# Substitutions in an antibody Fv designed against a DUF4097 protein

The starting design is an antibody Fv with no reliably predicted position on its target, a DUF4097 domain-containing protein from Collinsella stercoris. All structures and outcomes here are computed, and none was measured in a laboratory.

Target: MPASFTGEIEVHSDSGDVVAADVRELAGLFASTSNGDVIAKNVSATKLDAINENGDTLLSGVESEAILATNFNGDISLGGATARKAQVVNENGDIMLVDMSLKSALTCNSVNGHISAQRLDVVTSSVENANGALEA

Starting design: VH: QVQLKQSGPGLVQPSQSLSITCTVSGFSSTVMAVHWVRQSPGKGLEWLGLIVSEVPPPYSPAFISRLSISEDNSKSQVFFKMNSLQADDTAIYFCARKERGGSFREMHYWGQGTSVTVSS VL: DIVMTQSQKFMSTTVGDRVSITCKASQNINNYFAWYQQKPGQSPKLLIYSASTRYTGVPDRFTGSGSGTDFTLTISNMQSEDLADYFCQQYYSTSPMTFGGGTKLEIK

Folding the sequences together gives this model.
């Protein structure tokens, strides 16, 4: 089958917001920006990658097998996620996780940020930061 | 330019509820990250709570039982409600939001304040 | 609650002077610390975040320093428009975030 049958969406920007909303049954969603916000809302995708440099990342109401959210400067917020695993990595900013249901694992790291997590249903979790508060 | 406009000042009777609307303009992001802070002569600046879209608001423990923060992102509005007001709730109430790309715990843009008097 | 203490409630100064305002946290807050300026009848304005980083548009004469529990805001070459109240804030904890009592700068 042609590659278009895979149901993949890639959205990339340098200085604008990237918004994916109400998109279902994707094989993959790959969203990135350098200087804007990355927002995924009510999305189902086998793989969901949200990559940001300088801005905020919001994932809400997502269904996936694997979630990757990375940011360098700014905040990452995940609310209402169902997946097998999730990896959330920030360098300089906060991570807020609420209502996560993961069949396997959560890996959550921030170097210089606050990590807040509420109502996590996961099999294993690794939550670390170097220079911030951890609140659950 | 980014502006946060708050609903006007009011007199509130004891035991009644306070409601303030904060309207954000000039900001292109759809991520709502808005704080509420009050200022009074006796207690100074007090942080009350934060709403980030899709995430239940963290409230200051002292106010959690009577405080509700909600939003309507389609109108760029955040709603502050506090129940059971008493005289010591007399203060100026501010909404404030973070700049894009920083910590959501930062408060860069501030509303003009809403002066609230709880008459006895 | 993390208590933020500004022991100097009032300071008198002269235009052109170097002024230092201090703030002490009741526990280690690393660098999750900010300074705000507030003029009469106005909302607070963010000056410094992360203890030492100037926010956009803040003049170079404002310098933040310190980490852990002891923090300082220094105003070099004091200007008349710098006469205001100055508040410190910790954002290490959101249960809750807390402010200092303020330091009011006045001209002699």

Binder residues are marked HC (heavy chain) or LC (light chain) and numbered sequentially along each chain; unmarked residues belong to the target. Each mutant is made from the running best and compared with it, and its changes carry forward only if predicted binding improves.

## 1. HC V31->I

HC V31, in CDR-H1, has no assignable contacts in the unsettled starting complex. With isoleucine there, computed binding goes up, and the mutant becomes the running best. HC I31 rests against D37, I39, D56 and L58. Its extra carbon probably improves the fit to the nonpolar pair I39 and L58.

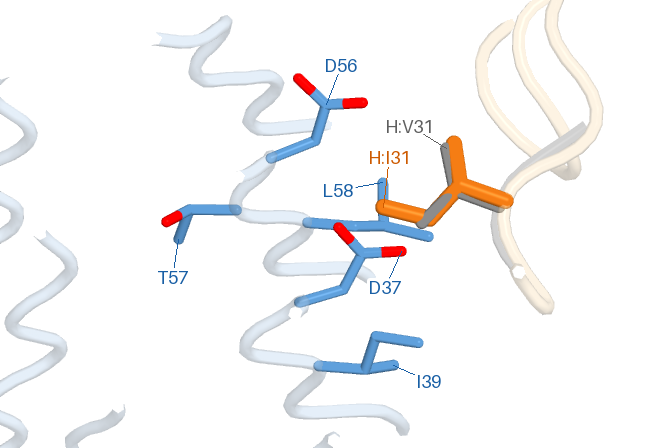
HC V31->I beside D37, I39, D56 and L58, with the old side chain gray, the new one orange and target residues blue. The close-ups each come from a single predicted structure, whose polar contacts are dashed; some don't hold up in repeat predictions, and the text doesn't count them.

## 2. HC I31->T and HC L50->V

Threonine replaces HC I31 at the I39 and L58 patch, and valine replaces HC L50, a CDR-H2 residue that grazes M96. Predicted binding is weaker. Neither new residue holds a contact, and hydrogen bonds from HC S29 to D37 and HC F104 to D94 disappear. A hydroxyl may suit the nonpolar patch poorly, but the two changes cannot be separated.

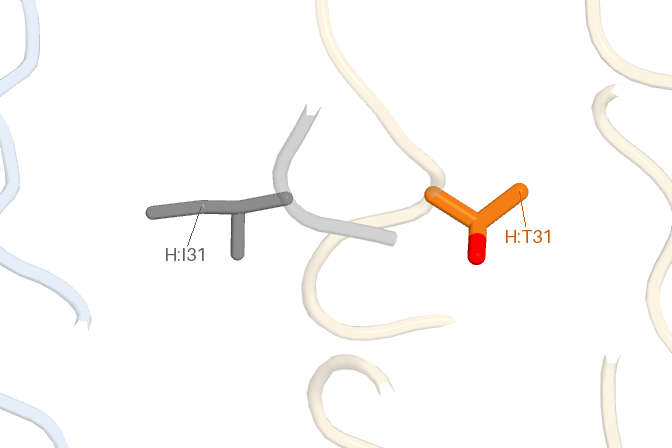
HC I31->T, with the old binder laid onto the new pose and no target residue near enough to draw.

## 3. HC S29->K and HC L50->F

HC S29, which hydrogen-bonds to D37, becomes lysine, while HC L50, at the edge of M96, becomes phenylalanine. Computed binding stays about level. HC F50 lies against M96, but HC K29 finds no lasting partner, and HC F104 loses its backbone bond to D94. Gains and losses may cancel.

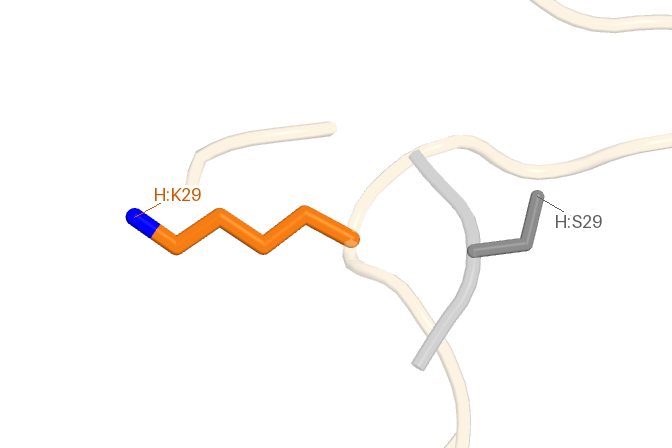
HC S29->K, with the old binder laid onto the new pose and no target residue within drawing range.

## 4. LC Y32->N

In CDR-L1, LC Y32 lies against N131 and G132 and hydrogen-bonds to the N131 backbone. Asparagine leaves predicted binding essentially unchanged. LC N32 only brushes N131, which suggests that the tyrosine's contacts add little.

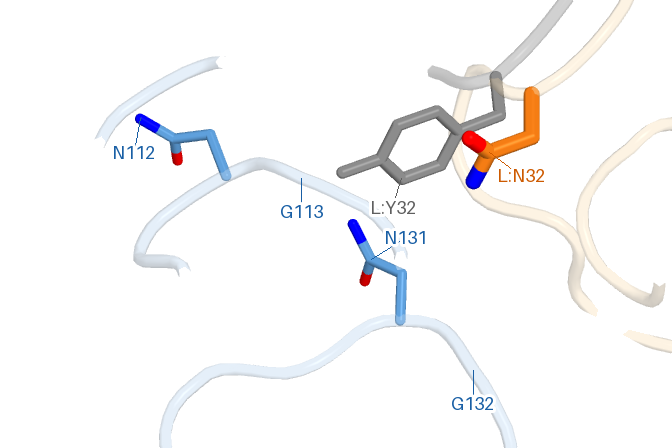
LC Y32->N near N112, G113, N131 and G132.

## 5. HC I31->V and HC F104->P

HC I31, on the I39 and L58 patch, reverts to valine. Proline replaces HC F104 in CDR-H3, which touches D75, I76, S77 and M96 and makes backbone hydrogen bonds to D75 and D94. Computed binding drops sharply, and the Fv has no dependable placement. Proline cannot donate a backbone hydrogen bond, but the starting design with HC V31 is also unsettled, so proline's share is unknown.

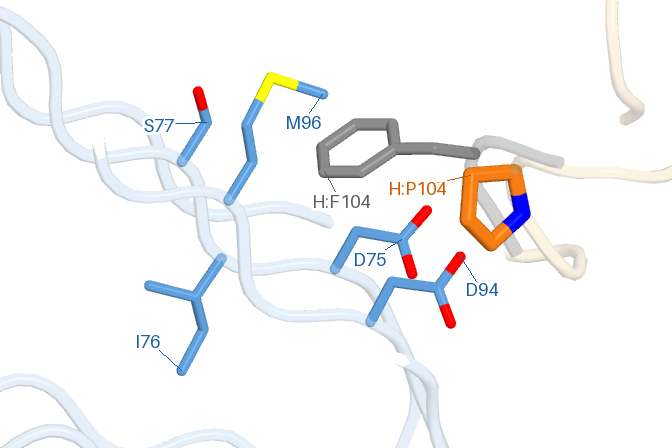
HC F104->P, with the mutant laid onto the earlier pose, beside D75, I76, S77, D94 and M96.

## 6. HC R105->K

HC R105 forms a salt bridge with D94 and leans on H114. With lysine, predicted binding is weaker and the pose becomes uncertain. Positive charge alone appears insufficient; arginine's broad, flat end may matter for packing.

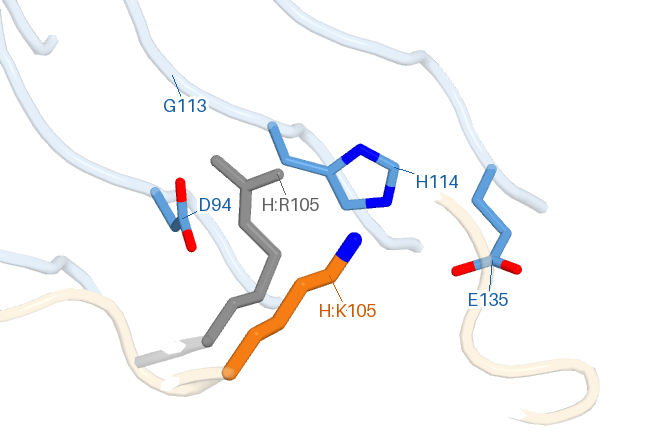
HC R105->K near D94, G113, H114 and E135.

## 7. HC L50->M

Methionine replaces HC L50, which has only a glancing contact with M96. Computed binding goes down, and no reliable pose emerges. So marginal a contact does not explain the loss.

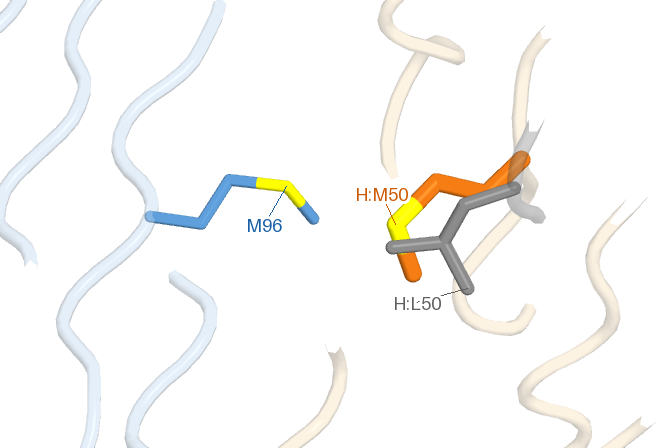
HC L50->M beside M96.

## 8. HC V55->L

HC V55, in CDR-H2, sits against M96 and V98. Leucine makes predicted binding stronger and joins the running best. HC L55 contacts L58 and G79 instead, and neighboring HC E54 settles against S60. The longer side chain seems to reach a better resting place on the target's strands.

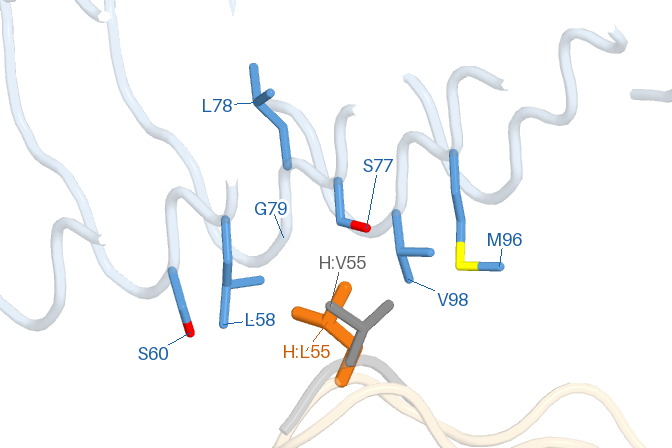
HC V55->L among L58, S60, G79, M96 and V98.

## 9. HC L55->A

Alanine takes the place of HC L55, which touches L58 and G79. Computed binding falls. HC A55 keeps no stable contact, HC E54 no longer rests on S60, and HC K98 loses its salt bridge to D75. A methyl group is probably too short to span the gap.

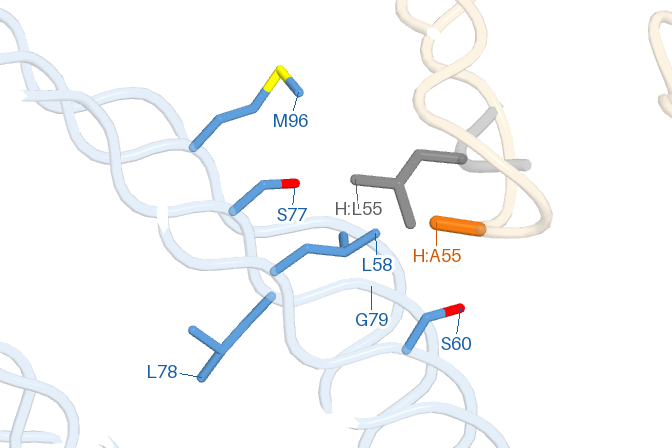
HC L55->A near L58, S60, S77, L78, G79 and M96.

## 10. HC F104->I

HC F104 covers D75, I76, S77 and M96 while its backbone bonds to D75 and D94. With isoleucine, predicted binding is much the same. HC I104 touches only the aspartates but keeps the backbone bonds, and HC R105 and LC Y92 gain hydrogen bonds to H114. The backbone may matter more here than the ring, or the new bonds may compensate.

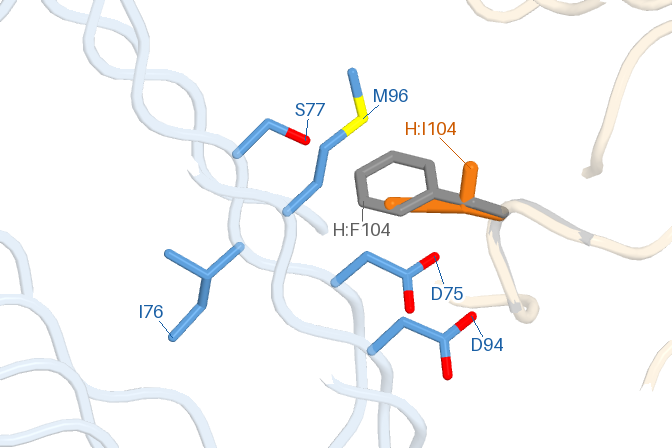
HC F104->I beside D75, I76, S77, D94 and M96.

## 11. HC R100->N and HC S103->H

Both changes fall in CDR-H3, where HC R100 forms salt bridges with D17 and D37 and HC S103 hydrogen-bonds to D94. Predicted binding is far weaker. HC N100 has no lasting contact, and HC H103 bonds to D75 and the N92 backbone. The links from HC K98 to D75 and HC G101 to D56 also go. Removing a positive charge from this acidic surface is a plausible cause, though the bulkier histidine may contribute.

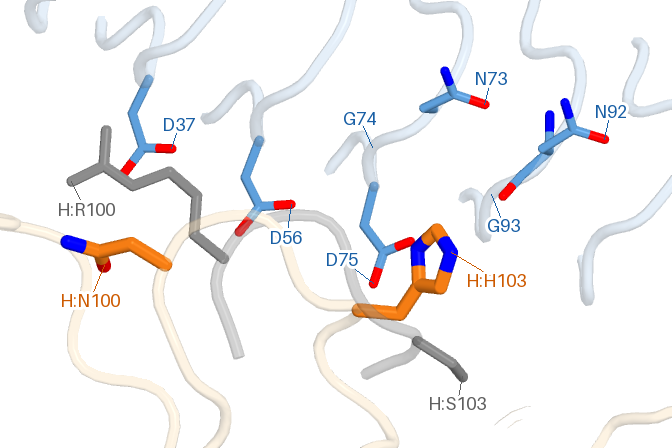
HC R100->N and HC S103->H near D37, D56, D75 and N92.

## 12. HC S53->L and HC E54->R

Leucine replaces HC S53, which skims L58. Arginine replaces HC E54, which forms a salt bridge with K41 and a hydrogen bond with S60. Computed binding goes down steeply, leaving no trustworthy pose. Arginine may repel K41 and leucine may crowd the loop, but neither change is tested alone.

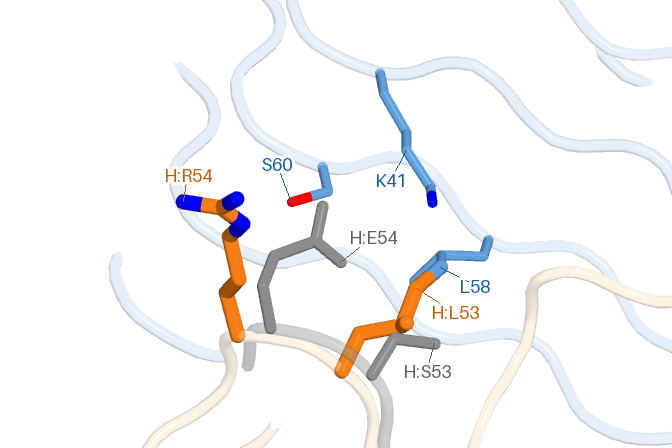
HC S53->L and HC E54->R beside K41, L58 and S60.

## 13. HC P56->V

HC P56, in CDR-H2, rests on V98. Valine raises computed binding and is carried forward. The backbone of HC V56 hydrogen-bonds to R119, HC L55 adds contacts with L78 and M96, and HC P57 meets M96, although HC E54 loses its packing against K41. Removing the proline ring probably lets the loop adjust to the surface.

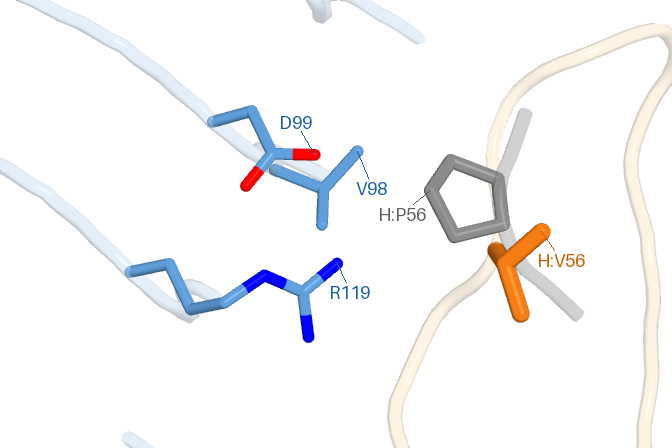
HC P56->V near V98, D99 and R119.

## 14. HC L55->V

HC L55, now touching L58, S77, L78, G79 and M96, returns to valine. Predicted binding weakens. HC V55 contacts G79, M96 and V98, while hydrogen bonds from HC E54 to S60 and HC G101 to D56 are lost. As with alanine, the shorter side chain misses L58, supporting the idea that reach matters.

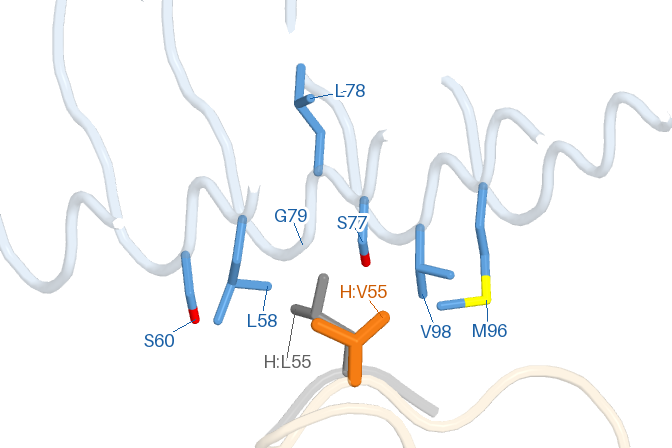
HC L55->V among L58, S77, L78, G79, M96 and V98.

## 15. HC T30->R and HC R105->Y

HC T30, in faint contact with I39, becomes arginine. HC R105, paired with D94 and touching H114, becomes tyrosine. Predicted binding is stronger, and both changes enter the running best. HC R30 forms a salt bridge with D17 and lies along V19 and I39. HC Y105 gives up the D94 salt bridge and sits against M96 and H114, while the LC Y92 backbone bonds to H114. The new charge pair, the flat ring or both could account for the gain.

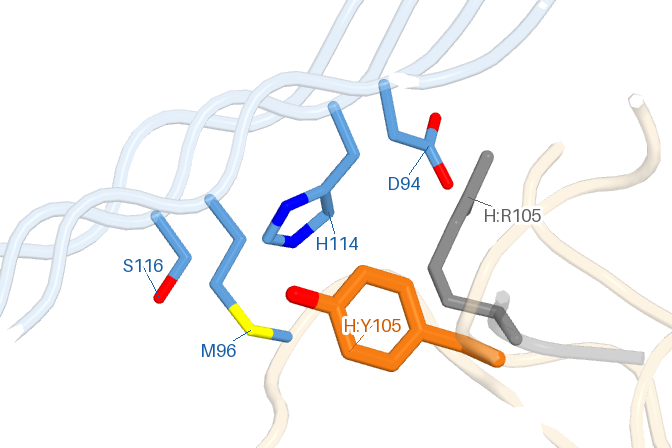
HC R105->Y beside D94, M96, H114 and S116.

## 16. HC G101->F

Phenylalanine replaces HC G101, whose backbone hydrogen-bonds to D56. Computed binding hardly moves, so glycine stays. HC F101 lies against N54 and G55, and this packing may offset the lost bond.

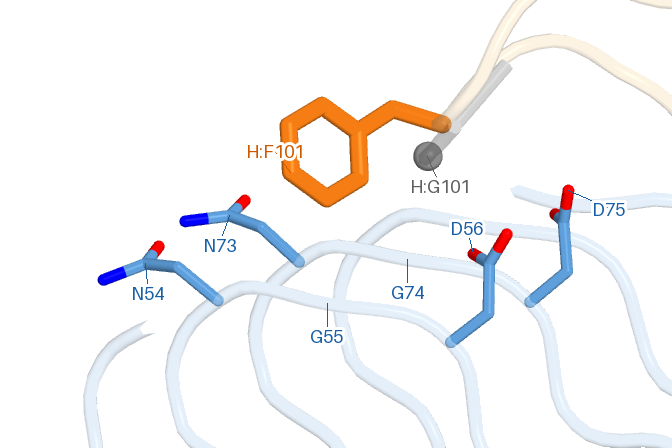
HC G101->F near N54, G55, D56 and D75.

## 17. LC S95->K

LC S95, in CDR-L3, only just reaches E135. Lysine makes no clear difference to predicted binding and is not kept. LC K95 touches E135 and hydrogen-bonds to the A136 backbone. These contacts at the target's C-terminus may be too exposed to add much.

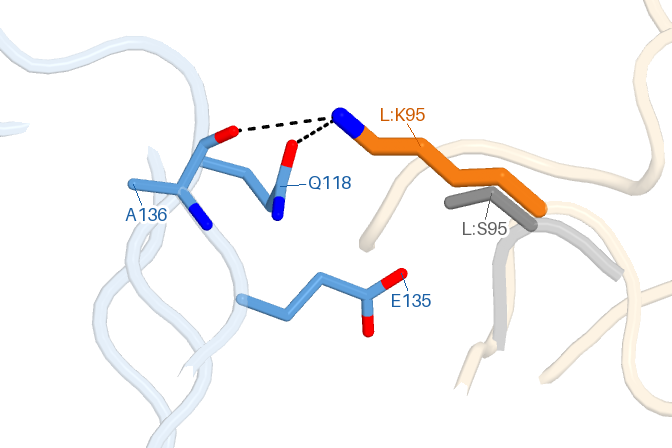
LC S95->K near Q118, E135 and A136.

## The final design and what the target favors

The overall best design is mutant 15, carrying HC T30->R, HC V31->I, HC V55->L, HC P56->V and HC R105->Y. Its predicted binding is far stronger than the starting design's, and its interface is modelled with confidence.

Final design: VH: QVQLKQSGPGLVQPSQSLSITCTVSGFSSRIMAVHWVRQSPGKGLEWLGLIVSELVPPYSPAFISRLSISEDNSKSQVFFKMNSLQADDTAIYFCARKERGGSFYEMHYWGQGTSVTVSS VL: DIVMTQSQKFMSTTVGDRVSITCKASQNINNYFAWYQQKPGQSPKLLIYSASTRYTGVPDRFTGSGSGTDFTLTISNMQSEDLADYFCQQYYSTSPMTFGGGTKLEIK

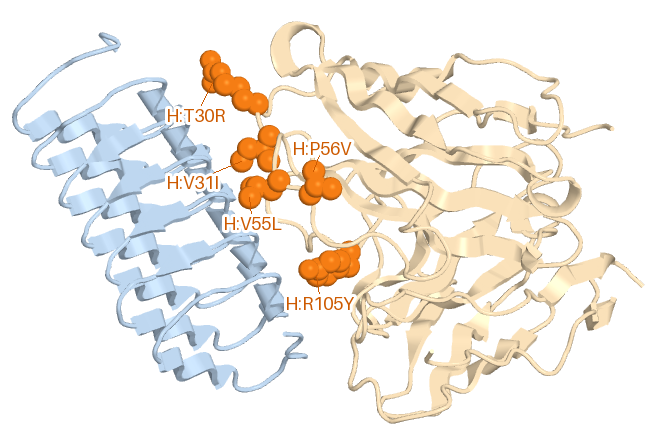
The final complex, with the target pale blue, the binder pale orange and side chains that differ from the start as orange spheres.

The predictions favor a heavy chain that places nonpolar side chains of sufficient reach on the target's strands. The clearest cases are isoleucine at HC 31, against I39 and L58, and leucine at HC 55, between L58 and G79. Valine is preferred to proline at HC 56, where the backbone meets R119.

Around these, the modelled interface matches charges. HC R30, HC K98 and HC R100 face the acidic row D17, D37, D56 and D75, while HC E54 faces K41. HC 104 accepts phenylalanine or isoleucine, both bonding to D94 through the backbone. HC 105 appears to prefer a flat group against H114, although tyrosine is tested only together with HC R30. The light-chain changes tried make little difference.

The predictions argue against shortening HC I31 or HC L55, and against methionine at HC 50 or lysine at HC 105. Less certainly, because the evidence comes from paired changes, they also disfavor removing the charge of HC R100 or reversing that of HC E54.